# Residue replacements in a minibinder against a DUF2730 protein

The target is a DUF2730 domain-containing protein from Pseudomonadota.

Target sequence: MTPAEISQYLGLALAIIALLGHAKGYFSSGEKTLTTQVNQFKTDMTPRVEKAETKLIEYDRRIQALEGDFKHLPSKDDIHGLMLSVEVIRGELGKMSETHDGVKRAVSRIEGYLLDERPKP

Starting binder: DKRELEKKLRKILREIRKKQKKLQAAQKKLKELIKDASDDDPVKSFKKIIKALRKIKKMNKELTSLQKKALKVVIELKEASA

Computed backbone of the complex, before any changes:
């Protein structure tokens, strides 16, 4: 995602929040909004975190298997196969950053509601 | 206590942000190690690569644990705000 695309997402989010801030019901229903946000967060993030925990256990086993295979004095073909496996695990671990980013953003949004802070430009 | 929970949540968010930055750097370093492996002693290069991969796995585990903590604190804050 480019810096320009990030700026567009932030601008859109701020515009949406500004429109909601014009509604008197937005302030009077602050607790209901927080409850909805926390329930949404729990429903969306809990299974993602649990899946990440399960995958990390699997990746630990796969890394241990790679170390064991390497111990047997690998040939060039064996090392090529091990390197392909490393690339797969690296890519899958890299994709976990989407979960980390999603949780961070959701928690930051809830923190903003609790502090009665307006979203920053 | 609501104020104490808010303070804890901010601390967790700060830790998450810090570790995500370190994870991004570790991912970049691992990509470079893999790229350079074809030019050097492949056995020595593989040892470096597997060590870096374990570091990234550990960092992901720590981040996942922090996220689980944040989820729990957010739920506790909802209860304290009710």
């Amino acid at each position: 995602m480019t810096p320009a695309e990030i700026s567009q997402y932030l601008g859109l989010a701020l515009a949406i929040i500004a429109l909601l801030g014009h509604a008197k019901g937005y302030f009077s229903s602050g607790e209901k909004t927080l409850t909805t946000q926390v329930n949404q967060f729990k429903t969306d993030m809990t299974p993602r975190v649990e899946k990440a925990e399960t995958k990390l256990i699997e990746y630990d086993r796969r890394i241990q298997a790679l170390e064991g295979d390497f111990k047997h004095l690998p040939s060039k073909d064996d090392i090529h196969g091990l390197m392909l496996s490393v690339e797969v695990i690296r890519g899958e671990l890299g994709k976990m950053s989407e979960t980390h980013d999603g949780v961070k953003r959701a928690v930051s949004r809830i923190e903003g509601y609790l502090l009665d802070e307006r979203p920053k430009p | 206590d609501k104020r104490e929970l808010e303070k804890k949540l901010r601390k967790i968010l700060r830790e998450i942000r810090k570790k995500q930055k370190k994870l991004q750097a570790a991912q970049k370093k691992l990509k470079e190690l893999i790229k350079d492996a074809s030019d050097d002693d492949p056995v020595k290069s593989f040892k470096k690569i597997i060590k870096a991969l374990r570091k990234i796995k550990k960092m992901n585990k720590e981040l996942t644990s922090l996220q689980k903590k944040a989820l729990k604190v957010v739920i506790e804050l909802k209860e304290a705000s009710a």

All structures and effects on binding described here come from computation rather than experiment.

## Q67R

Gln67, on the binder's second helix, hydrogen-bonds to the side chain and backbone of target His100 and rests against Val103. With arginine in its place, the modelled interface deteriorates. The mutant has no reliable pose, so its contacts are unknown, but a longer, charged side chain probably cannot reproduce glutamine's polar fit. The starting design remains the parent, the best design so far.

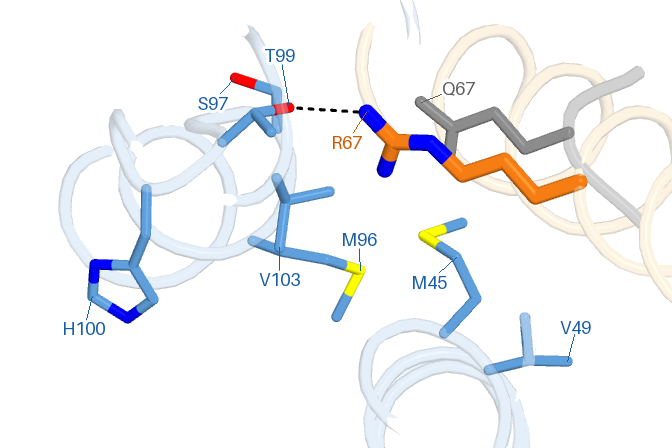
Q67R near target His100 and Val103, with the old side chain in gray, the new one in orange and target residues in blue. Throughout, dashed lines are the polar contacts of just the one model drawn; the text follows the consensus of the predictions, so the two can differ.

## L53Q

Binder Leu53, also on the second helix, sits among target Ile63, Val86, Ile89 and Arg90. The modelled interface deteriorates when it becomes glutamine, and leucine stays. Although the mutant cannot be placed with confidence, a polar amide is likely a poor substitute for leucine's fit in this mostly hydrophobic patch.

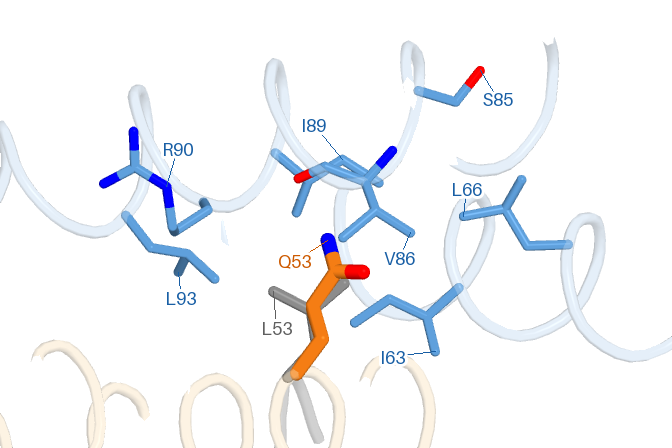
L53Q laid onto the parent's pose, among target Ile63, Val86, Ile89 and Arg90.

## L53I

Isoleucine, an isomer of leucine, next replaces the same Leu53 beside target Ile63, Val86, Ile89 and Arg90. Here too the modelled interface deteriorates, and the replacement is dropped. No dependable contacts emerge. Isoleucine is similarly hydrophobic but branches nearer the backbone, which suggests that shape matters at this site.

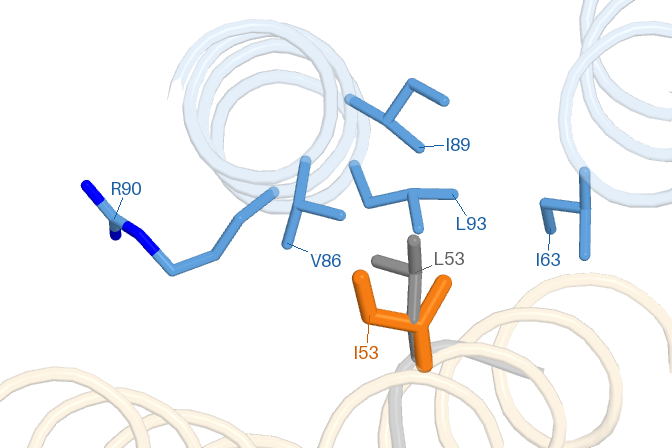
L53I with target Ile63, Val86, Ile89, Arg90 and Leu93.

## Q67W

This mutant puts tryptophan in place of binder Gln67, the neighbor of target His100 and Val103. The modelled interface deteriorates, so the parent is unchanged. The pose is uncertain, but a rigid indole plausibly fits badly where a slim amide could both donate and accept hydrogen bonds.

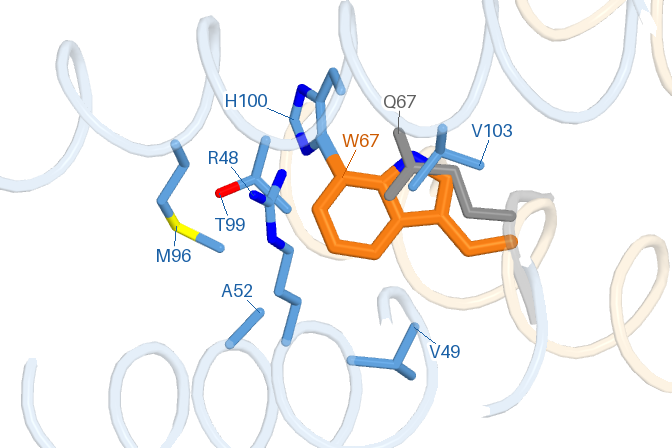
Q67W near target Val49, His100 and Val103.

## L71A

Further along the second helix, binder Leu71 lies against target Phe41 and Thr46. Trimming it to alanine makes the modelled interface deteriorate, and Leu71 is retained. The prediction settles on no clear arrangement; a lone methyl group is presumably too short to cover the target's aromatic ring.

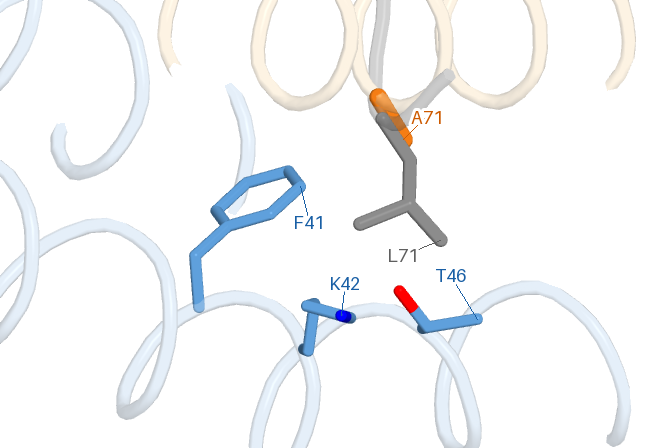
L71A beside target Phe41, Lys42 and Thr46.

## V43K

Binder Val43, near the start of the second helix, touches target Phe70. With lysine there, the modelled interface improves, and this mutant becomes the parent.

Lys43 still contacts target Phe70, and no new salt bridge appears. Lysine's methylene chain may provide the nonpolar contact while its charge stays in water, but the contacts alone do not explain the gain.

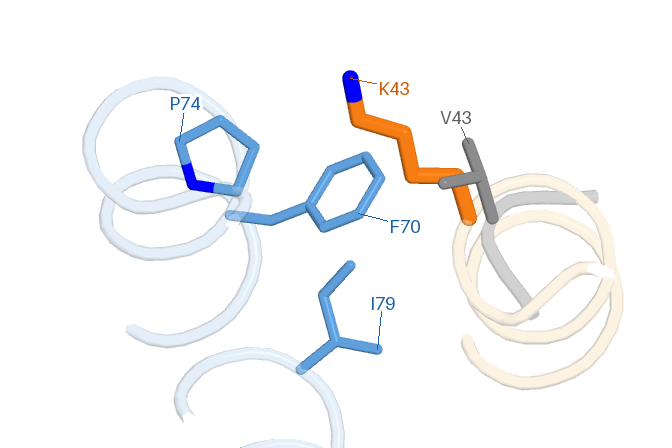
V43K with target Phe70, Pro74 and Ile79.

## Q20N

On the parent's first helix, Gln20 leans on target His100 and hydrogen-bonds to its backbone. Asparagine keeps the amide but removes a methylene. The modelled interface deteriorates, and glutamine stays. Without a trustworthy pose the explanation is tentative: the shorter side chain may not reach its partner.

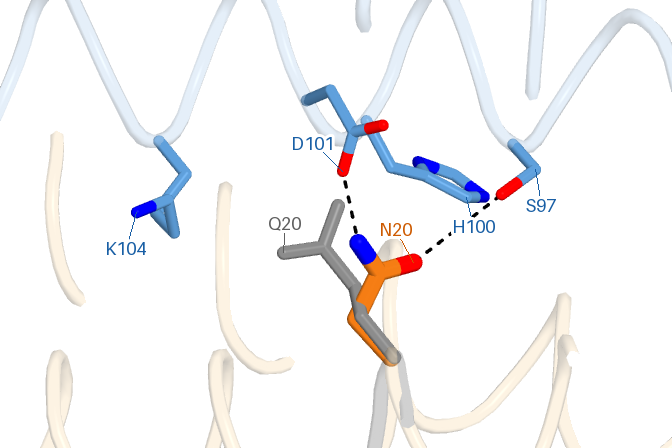
Q20N near target Ser97, His100, Asp101 and Lys104.

## L53M

Methionine now takes the place of binder Leu53 against target Ile63, Val86, Ile89 and Arg90. Relative to the parent, the modelled interface deteriorates, and the mutant is discarded. Its position on the target is unresolved. Since glutamine, isoleucine and methionine all fall short, the patch seems to prefer leucine's particular shape, beyond simple hydrophobicity.

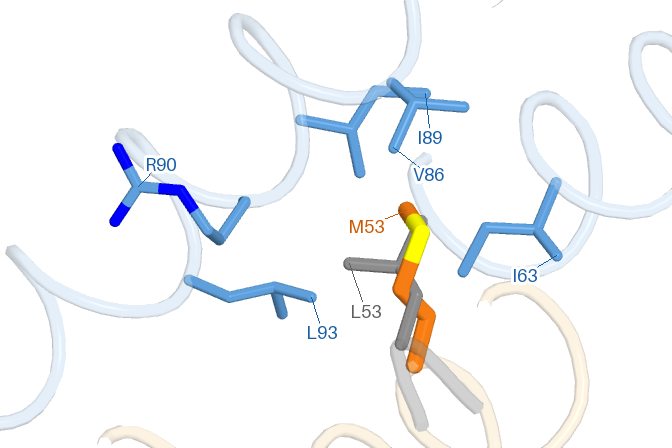
L53M among target Ile63, Val86, Ile89, Arg90 and Leu93.

## R10H

Binder Arg10, on the first helix, forms a salt bridge with target Glu111. Replacing it with histidine leaves the modelled interface about the same, and the parent keeps arginine. His10 hydrogen-bonds to that same glutamate, so one polar interaction apparently stands in for the other.

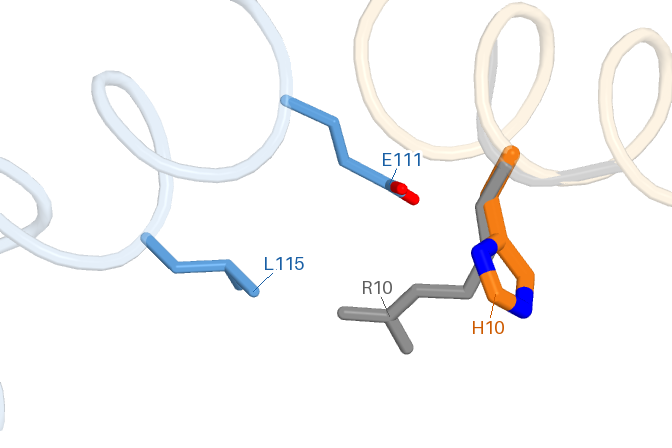
R10H beside target Glu111 and Leu115.

## I50Y

Ile50, on the binder's second helix, nestles against target Ile63, Leu66 and Glu67. When tyrosine replaces it, the modelled interface deteriorates sharply, and isoleucine is kept. No credible pose is found. The large ring and its hydroxyl are probably hard to accommodate in a space suited to a compact aliphatic group.

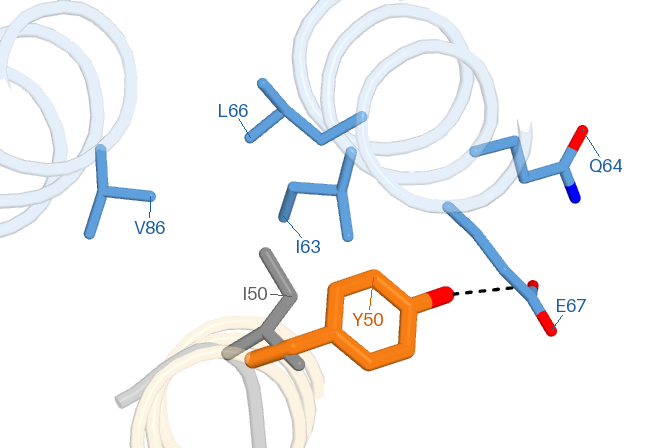
I50Y with target Ile63, Leu66, Glu67 and Val86.

## T64V

Binder Thr64, midway along the second helix, contacts target Glu53. Valine has nearly the same shape, with a methyl in place of the hydroxyl. The modelled interface improves greatly, giving a new parent that carries V43K and T64V.

Val64 keeps the contact with target Glu53 and adds one with Leu56. Elsewhere, binder Glu6 meets target Leu114, and binder Arg17 touches target Lys104 and hydrogen-bonds to Ser108. Binder Gln67 loses its packing against target His100 and its bond to that residue's backbone, while binder Lys68 leaves target Val49. Valine may avoid the cost of burying an unpaired hydroxyl, and the distant changes suggest that the helices also settle a little differently.

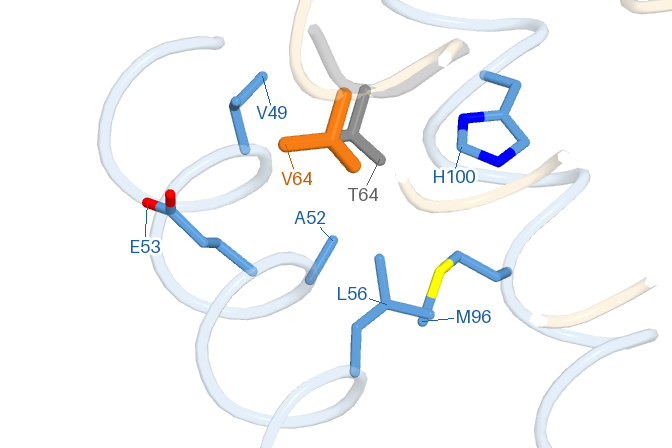
T64V near target Val49, Glu53, Leu56 and His100.

## F46I

Early in the second helix, binder Phe46 spans target Phe70, Leu82, Met83 and Val86. Isoleucine here causes the modelled interface to deteriorate severely, so phenylalanine stays.

Ile46 still touches target Phe70 and Met83 and picks up Ile79, but it misses Leu82 and Val86. Binder Ile50 also loses target Ile63. The broad ring probably fills this hydrophobic hollow in a way that a smaller, branched side chain cannot.

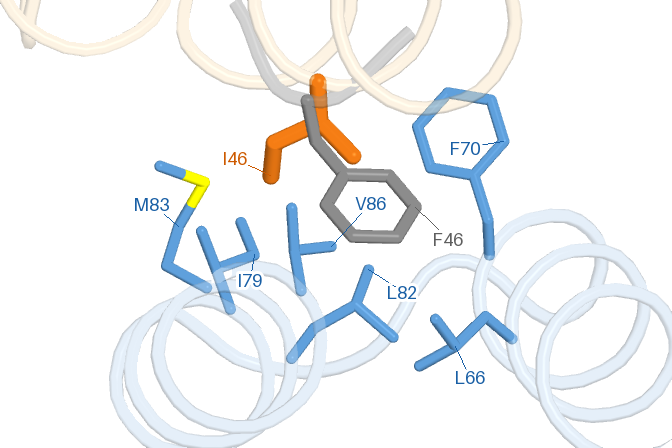
F46I among target Phe70, Ile79, Leu82, Met83 and Val86.

## K61M

Binder Lys61, on the second helix, only grazes target Leu56. On its replacement by methionine, the modelled interface improves, and K61M joins V43K and T64V in the parent.

Met61 makes fuller contact with target Leu56, and binder Ile34 gains a contact with target Met83. Methionine is long and flexible like lysine but has no charge to keep hydrated, which likely lets it lie against the leucine.

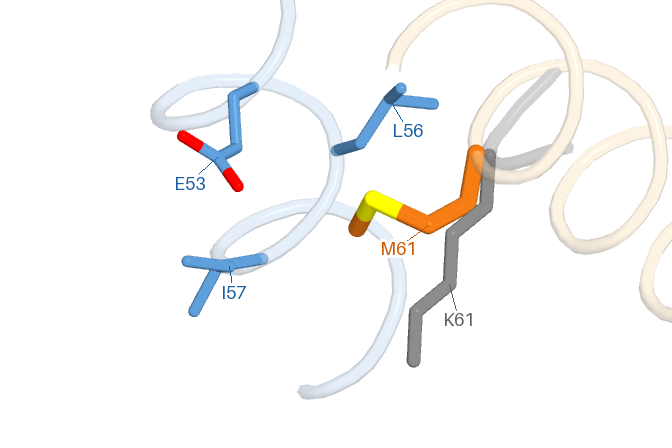
K61M beside target Glu53, Leu56 and Ile57.

## Q20N in the Met61 parent

In the current parent, Gln20 lies against target His100 and Lys104 and hydrogen-bonds to Asp101. Asparagine is tried again in this setting. The modelled interface deteriorates steeply, and the parent stands.

Asn20 only brushes those target residues. Binder Gln27 gains a hydrogen bond to the backbone of target Leu93, while binder Ile34 loses target Met83. Both asparagine mutants point to the same inference: the amide needs glutamine's length to reach across.

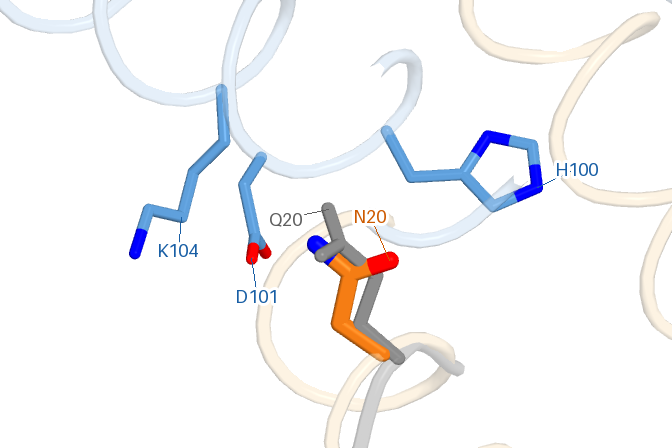
Q20N with target His100, Asp101 and Lys104.

## Q67G

Binder Gln67 now contacts target Val49 and Val103 and retains a hydrogen bond to His100. Glycine removes the side chain altogether. The modelled interface deteriorates, and the replacement is not carried forward.

Gly67 makes only faint contact with target Val103. Binder Leu13, Lys57 and Val64 gain contacts with target Lys104, Leu93 and Leu56 respectively, apparently too little to compensate. Glycine may also loosen the helix. Taken with arginine and tryptophan, the result suggests that this site suits glutamine's size and hydrogen bonding.

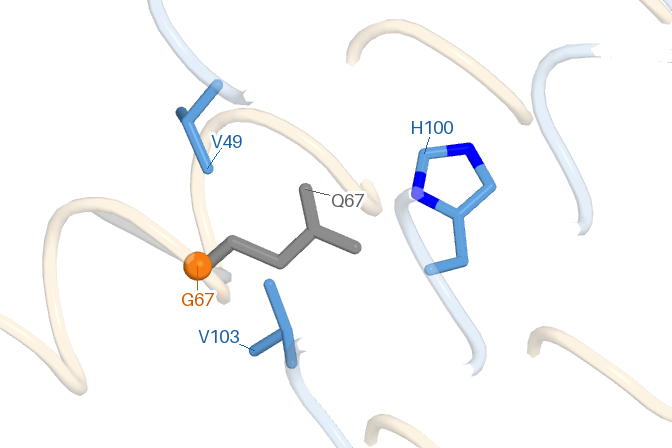
Q67G near target Val49, His100 and Val103.

## V74L

Toward the end of the second helix, binder Val74 touches target Val38, Phe41 and Ile110. With the larger leucine, the modelled interface is essentially unchanged, so valine remains in the parent.

Leu74 has the same partners. Binder Met61 and Lys78 gain contacts with target Glu53 and Thr35 respectively, while binder Glu6 and Ile75 lose theirs with target Leu114 and Lys42. The site seems to have room for an extra carbon without rewarding it.

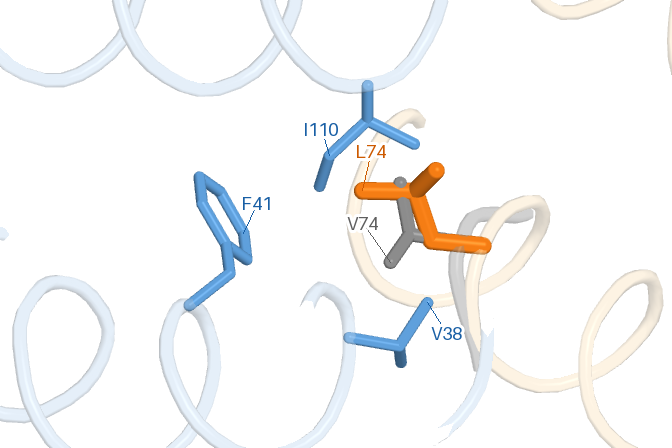
V74L with target Val38, Phe41 and Ile110.

## V43K, T64V and K61M together

The best design overall carries these three replacements, and its modelled interface is greatly improved over the start, with a confidently predicted pose.

Final binder: DKRELEKKLRKILREIRKKQKKLQAAQKKLKELIKDASDDDPKKSFKKIIKALRKIKKMNMELVSLQKKALKVVIELKEASA

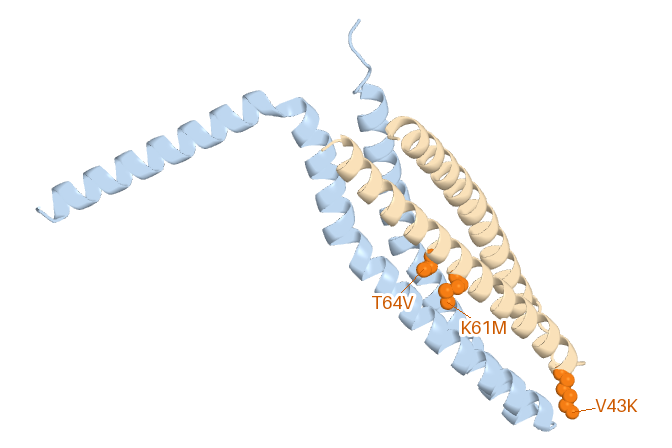
The whole final complex, with the target in pale blue, the binder in pale orange and the side chains of V43K, T64V and K61M as orange spheres.

## What this target wants from a binder

The predictions favor a closely fitted hydrophobic face on the binder's second helix. Aromatic Phe46 covers target Phe70, Leu82, Met83 and Val86; compact Ile50 meets target Ile63 and Leu66; and Leu53 fits among target Ile63, Val86 and Ile89. Near target Glu53 and Leu56, nonpolar Met61 and Val64 are preferred to lysine and threonine. Binder position 71 appears to need leucine's reach toward target Phe41, and lysine is favored over valine at position 43, beside target Phe70.

Around target His100 and Asp101, the predictions favor glutamine at binder positions 20 and 67, where it supplies both length and hydrogen bonds. Binder Arg54, Lys57 and Lys68 form modelled salt bridges with the target's acidic Glu53, Asp60 and Glu67, though no mutant tests their importance. There is some latitude at binder position 10, for arginine or histidine, and at 74, for valine or leucine.

The binder changes predicted to weaken binding, and so to avoid, are shortening Gln20, shrinking Phe46 or Leu71, putting a bulky ring at position 50, enlarging or removing the side chain of Gln67, and exchanging Leu53 even for a similar hydrophobic residue.